The target is a resolvase/invertase-type recombinase catalytic domain-containing protein from Bacillota, possibly a single domain of it: MAKTKILVLVKANPSPFAKEVLQYQEKLIRENIDLSKVTLCGTYRFIGKELNFNSFKESCIIQKIRARSIDQIMIISKNIISSDISVCNDFEYFCNHYGVDLIELSSLFQVMNEIIRILR

The starting binder is an antibody Fv: VH: QVQLVQSGAEVKKPGASVKVSCKASGYTSTDAVDHWVRQAPGQGLEWMGYIWPGKGRIKYNEKFRGKATMTSDTSASTAYMELSSLRSDDTAVYYCARLIIRRTDGDYWGQGTTVTVSS VL: DIVMTQSPSTLSASVGDRVTITCKASQDVYDDLAWYQQKPGKAPKLLISDASTLQSGVPSRFSGSGSGTEFTLTISSLQPDDFATYFCQQRFSPPLTFGQGTKLEIK

In silico complex, binder last:
Amino acid sequence: MAKTKILVLVKANPSPFAKEVLQYQEKLIRENIDLSKVTLCGTYRFIGKELNFNSFKESCIIQKIRARSIDQIMIISKNIISSDISVCNDFEYFCNHYGVDLIELSSLFQVMNEIIRILR
Amino acid sequence: QVQLVQSGAEVKKPGASVKVSCKASGYTSTDAVDHWVRQAPGQGLEWMGYIWPGKGRIKYNEKFRGKATMTSDTSASTAYMELSSLRSDDTAVYYCARLIIRRTDGDYWGQGTTVTVSS
Amino acid sequence: DIVMTQSPSTLSASVGDRVTITCKASQDVYDDLAWYQQKPGKAPKLLISDASTLQSGVPSRFSGSGSGTEFTLTISSLQPDDFATYFCQQRFSPPLTFGQGTKLEIK
């Protein structure tokens, strides 16, 4: 079977620490990628208070999603997309419409912790 | 192939409620998103919202918030849409549909459920 | 909400005619535009997805074009079976709005 095709999405608010925040998110996500099972198709880095997937600045990731050429977008938490949960949910729906799962790394840690708790 | 089968026609009086069912059969994904669409007599199609049980999410078209309540029973592969406080202008055909399925092409539509609200 | 406007509202044509139906979006929907055919008493049938992708089992006389805010459905040689109402739908952003419909009448 072909490897799972993924994109990595990282975002930081404008601040003197924005680059460090982006680097930390990227490092954490990449530490949870098994390159024997996935193909990394790109990393998208944003500095801004809100992501607006309707804006021209975000058209590249929208085009990648619409191309149906990727399977997953990995992100620390979808809440980094916007302070408005409706925007976050609409983005996740948009991804799903094109067969793209939005994978929150925080959710994966919770699942692993839950499994460990049950096995104890 | 997926088939969506809806519950039968309903005739109701103003002020009552109605619950329409939509049962999926055939090969189905557990990550399905079920949409509801309304069509009043002689009118166009109106998107009412979706329910996404795999994410615990419901999105309503704001026009129908408070009028429609969407629920799902994933063990029975059945989605439900309840209309409350029925008025004559709620008379319509109500469709369920699966517009996006990650592993399959195209749409699946139920046959429609006619709800008639009359005195 | 993204408003979808179809024109014309009603179209009369003869068997064999080439017909076009236009759909305009109030904002950019890229190519996330679907076309449906609906016959009386039946559920809508998807003809075209992603503005131009013909669905399996749909006759090749149907074609779609456009992107952004303007889209066209074309029937190259009208057949008697094509009598129906046609709807566009944007699938870019909820609410997933439909055009008001175009009734195609065959003379």

Numbering runs sequentially along each chain rather than by an antibody scheme. Binder residues carry VH or VL, and unprefixed residues belong to the target. Every structure, contact and outcome here reflects how a prediction model sees the interface, and none comes from an experiment.

The site is mostly helical. At its center is target Y93, surrounded by VH H35, VH Y50, VH W52, VL P94 and VL L96. The heavy chain meets acidic residues with basic ones: VH K55 and VH R57 pair with E92, VH K59 with D90, and VH R102 with D101. The light chain does the reverse, setting VL D31 and VL D32 against R66 and VL D50 against R68. It also lays VL F92 on F53 and F94, and VL Y30 on I62 and R66. Each trial mutates the best design so far, called the reference, and is compared with it.

Trial 1 combines VH R102E in CDR-H3 with VL L96F in CDR-L3, and the pair is predicted to destabilize the complex greatly. In the reference, the arginine lies against G99 and forms a salt bridge with D101, while the leucine touches Y93. The variant cannot be placed reliably, so its contacts are unknown. A glutamate facing D101 would plausibly turn attraction into repulsion, although the bulkier phenylalanine may share the blame.

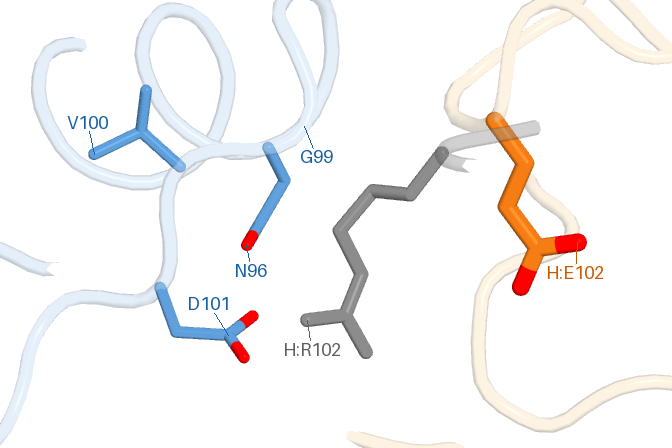
VH R102E near target N96, G99, V100 and D101, with the old side chain in gray, the new one in orange and target residues in blue. Throughout, dashed lines are the polar contacts of just the one model drawn; a bond that most other predictions lack is treated as absent in the text.

Trial 2 makes VL D32G, VL R91K and VL F92M, which are predicted to destabilize the complex. Again there is no trustworthy pose. Glycine has no side chain to replace the aspartate's salt bridge to R66 or its hydrogen bond to Y98, and methionine may fit F53 and F94 less well than an aromatic ring does. VL R91 only grazes H97, so it has less contact to lose.

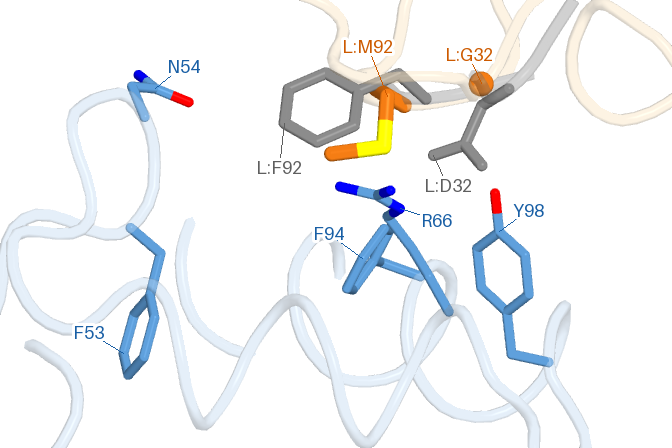
VL F92M and VL D32G with target F53, N54, R66, F94 and Y98.

Trial 3 introduces VH L99E and VH T104G in CDR-H3, and together they are predicted to stabilize the complex. Neither old residue holds a steady contact. The glutamate now rests against Y93 and hydrogen bonds to both Y93 and H97, while the glycine just brushes R68. Nearby, VH H35 gives up Y93, VH I101 gains it, and VH R102 adds hydrogen bonds to R68 and the G99 backbone. A long polar side chain probably suits the polar groups on the two target rings, and glycine may let the loop settle. This variant becomes the reference.

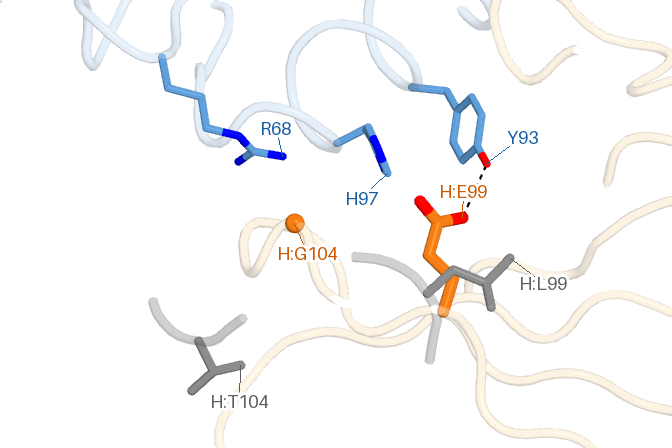
VH L99E and VH T104G with target R68, Y93 and H97.

Trial 4 brings VH E99S, VH R102Y and VL D32W, and strong destabilization is predicted. With no dependable pose, only the old contacts offer clues. Serine is probably too short to span Y93 and H97, tyrosine cannot form the salt bridge to D101, and tryptophan puts a large neutral ring where a carboxylate meets R66 and Y98.

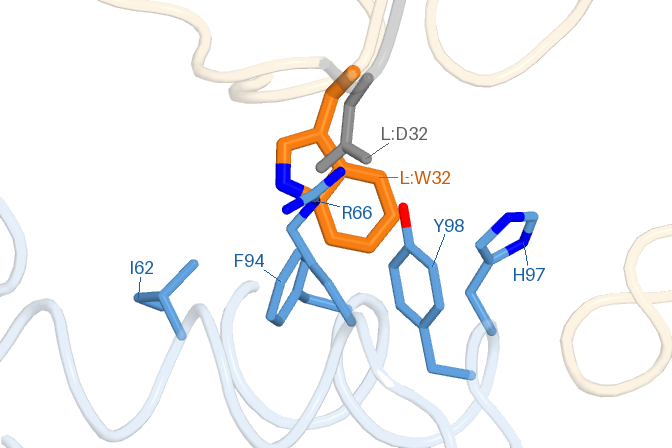
VL D32W, overlaid on the reference pose, with target I62, R66, F94, H97 and Y98.

In trial 5, VH V33S, VH Y50F and VH R102G are predicted to destabilize the complex severely. The first two alter residues that lie against Y93. The third removes the side chain of a residue tied to R68, N96, G99 and D101. Losing that anchor is a reasonable explanation, but the variant's placement is uncertain and the three effects cannot be separated.

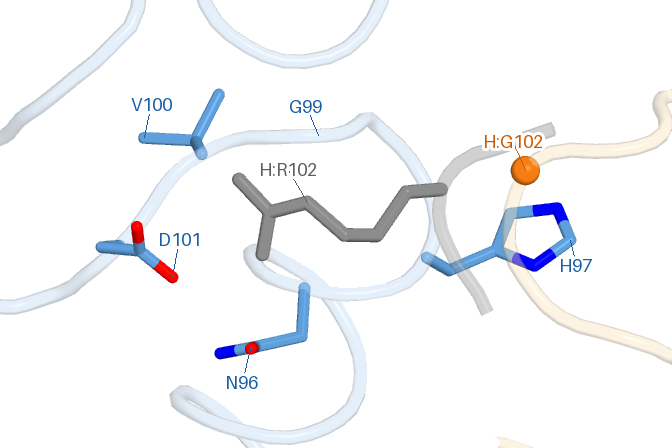
VH R102G, overlaid on the reference pose, with target N96, H97, G99, V100 and D101.

Trial 6 tests VH Y50F, VH I101V and VL D32N, and the prediction is a less stable complex. Phenylalanine keeps the contact with Y93, whereas the shorter valine loses Y93 and retains only N96. Asparagine preserves the hydrogen bond to Y98 but, being neutral, gives up the salt bridge to R66. VH E99 also loses its bond to H97. New polar contacts from VL D31 and VL D50 apparently do not make up the difference.

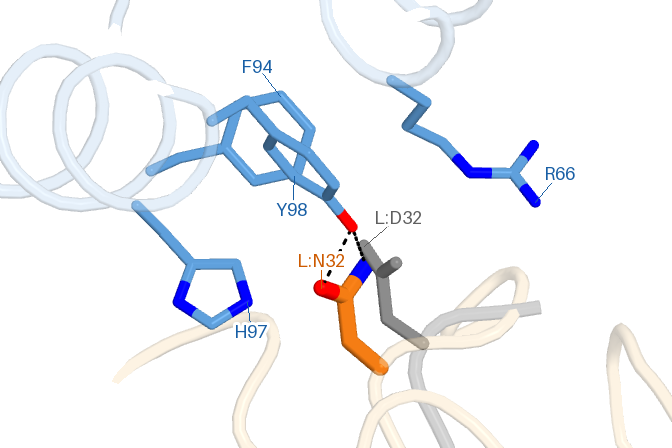
VL D32N with target R66, F94, H97 and Y98.

Trial 7 pairs VH R57K in CDR-H2 with VL Y30I in CDR-L1 and is predicted to destabilize the complex. Lysine reproduces the arginine's contacts with N89 and E92, along with its closeness to the like-charged K78. The visible loss is in the light chain, where tyrosine sits firmly on I62 and R66 but isoleucine only skims them and K57. This suggests that the patch needs the reach of a broad ring.

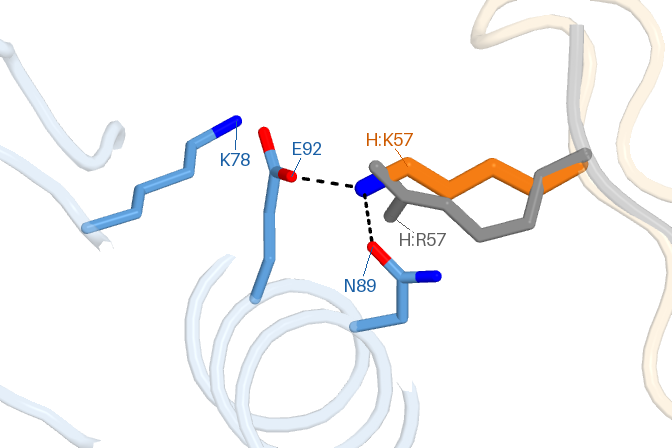
VH R57K with target K78, N89 and E92.

Trial 8 makes VH R57T and VH G106M, a combination predicted to stabilize the complex. Threonine still touches N89 but drops the hydrogen bond to it and the salt bridge to E92, which has another partner in VH K55. It also takes a positive charge away from K78, which may repay those losses. The methionine has no steady target contact, so any contribution from it is presumably indirect. Across the interface, VL D28 and VL F92 pick up target K57. Both mutations pass into the reference.

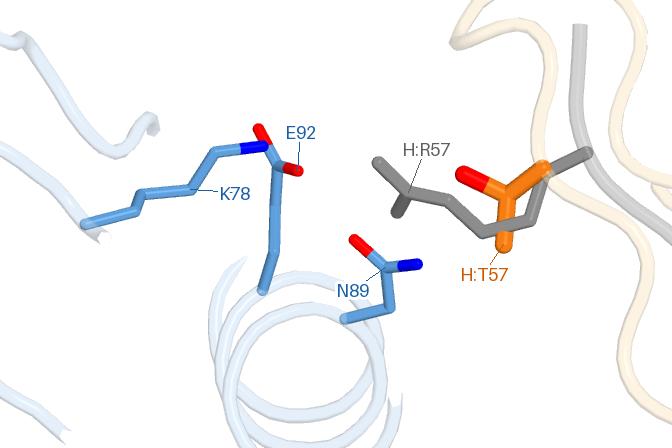
VH R57T with target K78, N89 and E92.

Trial 9 applies VH K59R, VH I101M and VH R102K, and the model predicts that they stabilize the complex. The two basic swaps keep their salt bridges to D90 and D101. VH K102 trades a hydrogen bond to the G99 backbone for bonds to N96, including one between backbones. Methionine covers Y93 and N96, though it no longer reaches H97 as isoleucine does. The loop may sit better along N96, but the contacts do not single out a cause. All three mutations are carried forward.

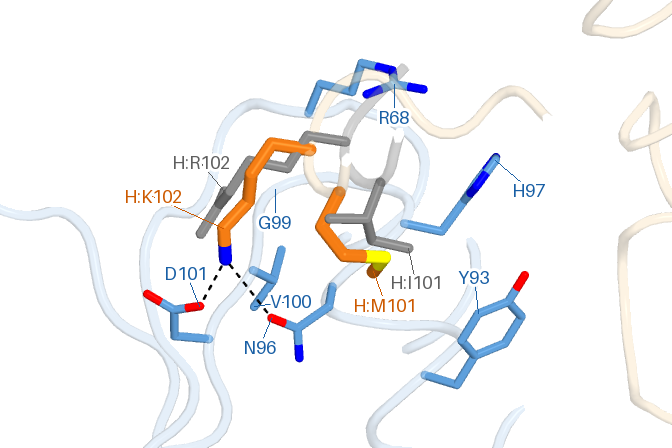
VH R102K and VH I101M with target residues including R68, Y93, N96, G99 and D101.

Trial 10, with VH M101D and VL L96W, is predicted to destabilize the complex sharply. The aspartate loses the methionine's hold on Y93 and N96, and neighboring VH K102 loses its backbone bond to N96. Tryptophan still touches Y93, though its bulk could shift the fit. A short, charged side chain seems a poor substitute for nonpolar cover over the target's helix.

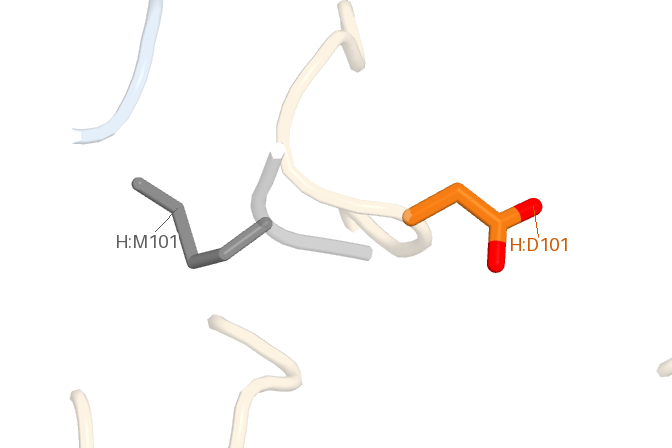
VH M101D, with the old binder overlaid on the new pose and no target residue close enough to draw.

For trial 11, the mutations are VH R59N and VH K102L, and the predicted destabilization is large. No reliable pose emerges. Both replacements are neutral, so the salt bridges to D90 and D101 cannot survive. Since trial 9 exchanges lysine and arginine at these same positions, positive charge is probably what matters at one or both.

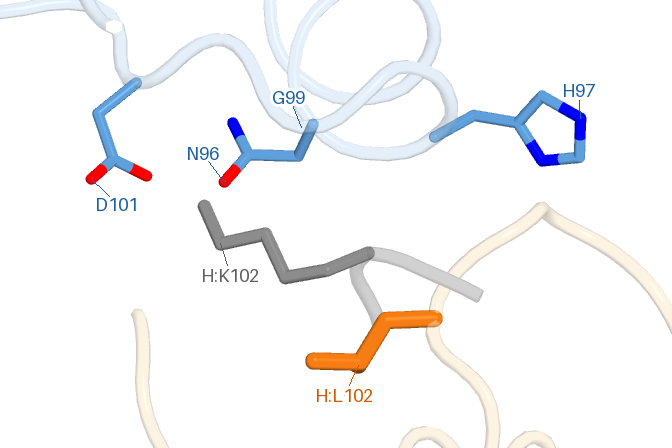
VH K102L, overlaid on the reference pose, with target N96, H97, G99 and D101.

Trial 12 combines VH E99K with VL R91K and leaves predicted stability essentially unchanged. In the reference, both old residues hydrogen bond to Y93. Those bonds disappear, but VH H35 supplies a replacement, and VH K99 lies against Y93 and H97 while hydrogen bonding to the latter. Tolerance of a charge reversal suggests that length and hydrogen bonding matter more here than the sign of the charge. The reference stays as it is.

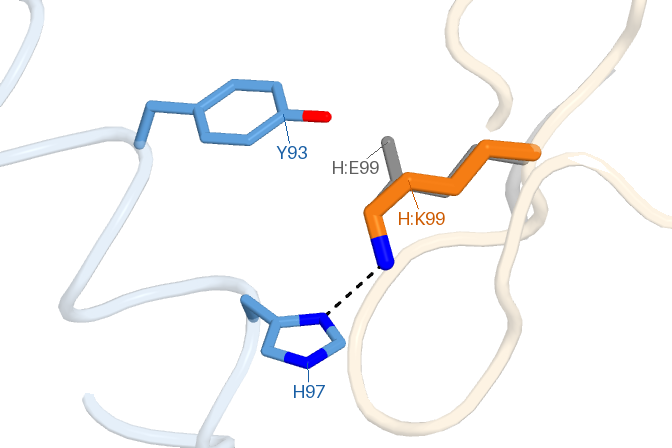
VH E99K with target Y93 and H97.

Trial 13 introduces VH H35F and VH T57D, which are predicted to destabilize the complex greatly. The contacts explain this poorly, since phenylalanine makes fuller contact with Y93 and aspartate adds a hydrogen bond to N89. One clue is that VL R91 loses its bond to Y93, so the new ring may disturb the polar surroundings of that hydroxyl. The aspartate could also be unwelcome near E92, despite the nearby K78.

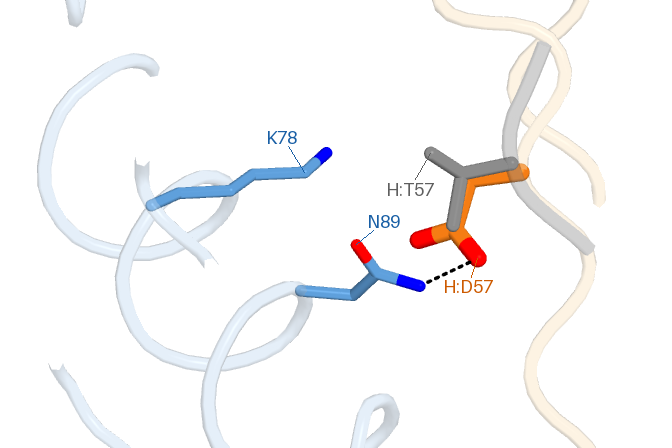
VH T57D with target K78 and N89.

Trial 14 makes VH R59K, VH E99W and VH G104T, and the complex is predicted to be far less stable. Lysine keeps the D90 salt bridge and adds a hydrogen bond to S86. Tryptophan, however, hardly reaches Y93, and both VL R91 and VL L96 lose that residue, although VH H35 bonds to it. Threonine touches H97 without the glycine's backbone hydrogen bond, and VH K102 loses its backbone bond to N96. The added bulk may push CDR-H3 out of place.

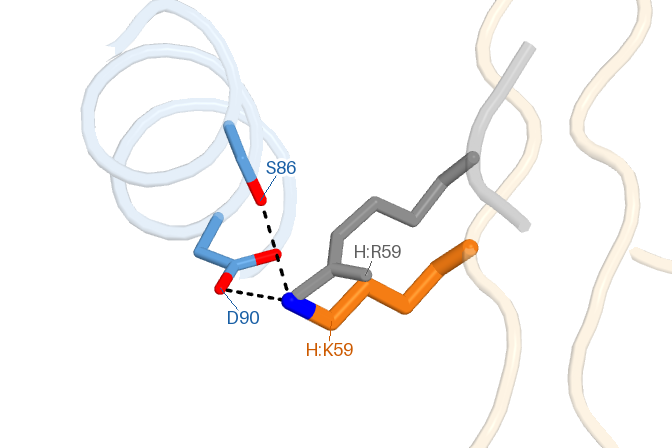
VH R59K with target S86 and D90.

The best design overall is the one from trial 9: VH: QVQLVQSGAEVKKPGASVKVSCKASGYTSTDAVDHWVRQAPGQGLEWMGYIWPGKGTIRYNEKFRGKATMTSDTSASTAYMELSSLRSDDTAVYYCAREIMKRGDMDYWGQGTTVTVSS VL: DIVMTQSPSTLSASVGDRVTITCKASQDVYDDLAWYQQKPGKAPKLLISDASTLQSGVPSRFSGSGSGTEFTLTISSLQPDDFATYFCQQRFSPPLTFGQGTKLEIK

It carries R57T, K59R, L99E, I101M, R102K, T104G and G106M in VH, with VL unchanged. Its interface is modelled with confidence, and the complex is predicted to be far more stable than the starting one.

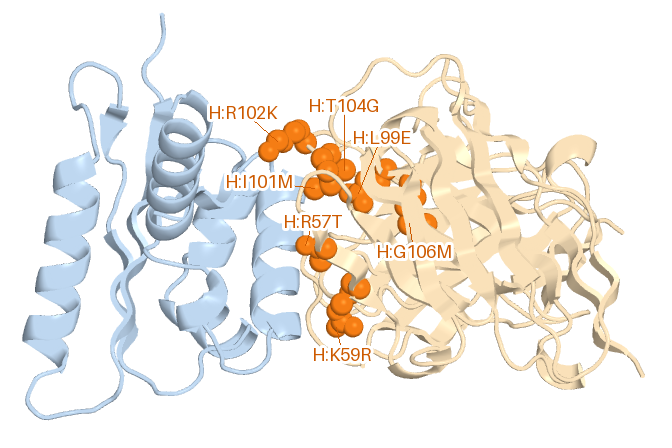
The whole final complex, with the target in pale blue, the binder in pale orange and side chains that differ from the start as orange spheres.

Because every trial changes several residues, the preferences at single positions are inferences. The predictions favor a binder that encloses Y93 and matches the charges around it. The enclosure uses aromatic and nonpolar side chains at VH 50, VH 52, VH 101, VL 94 and VL 96, with a long hydrogen-bonding residue at VH 99. The charges call for lysine or arginine at VH 59 and VH 102, facing D90 and D101, together with VH K55 against E92 and aspartates at VL 31 and VL 32 against R66. Aromatic rings at VL 30 and VL 92 cover I62, F53 and F94, while a small neutral residue at VH 57 and glycine at VH 104 accompany the better designs. The predictions argue against neutralizing or reversing the partners of D90, D101 and R66, shortening or charging VH 101, and crowding larger rings around Y93 at VH 35, VH 99 or VL 96.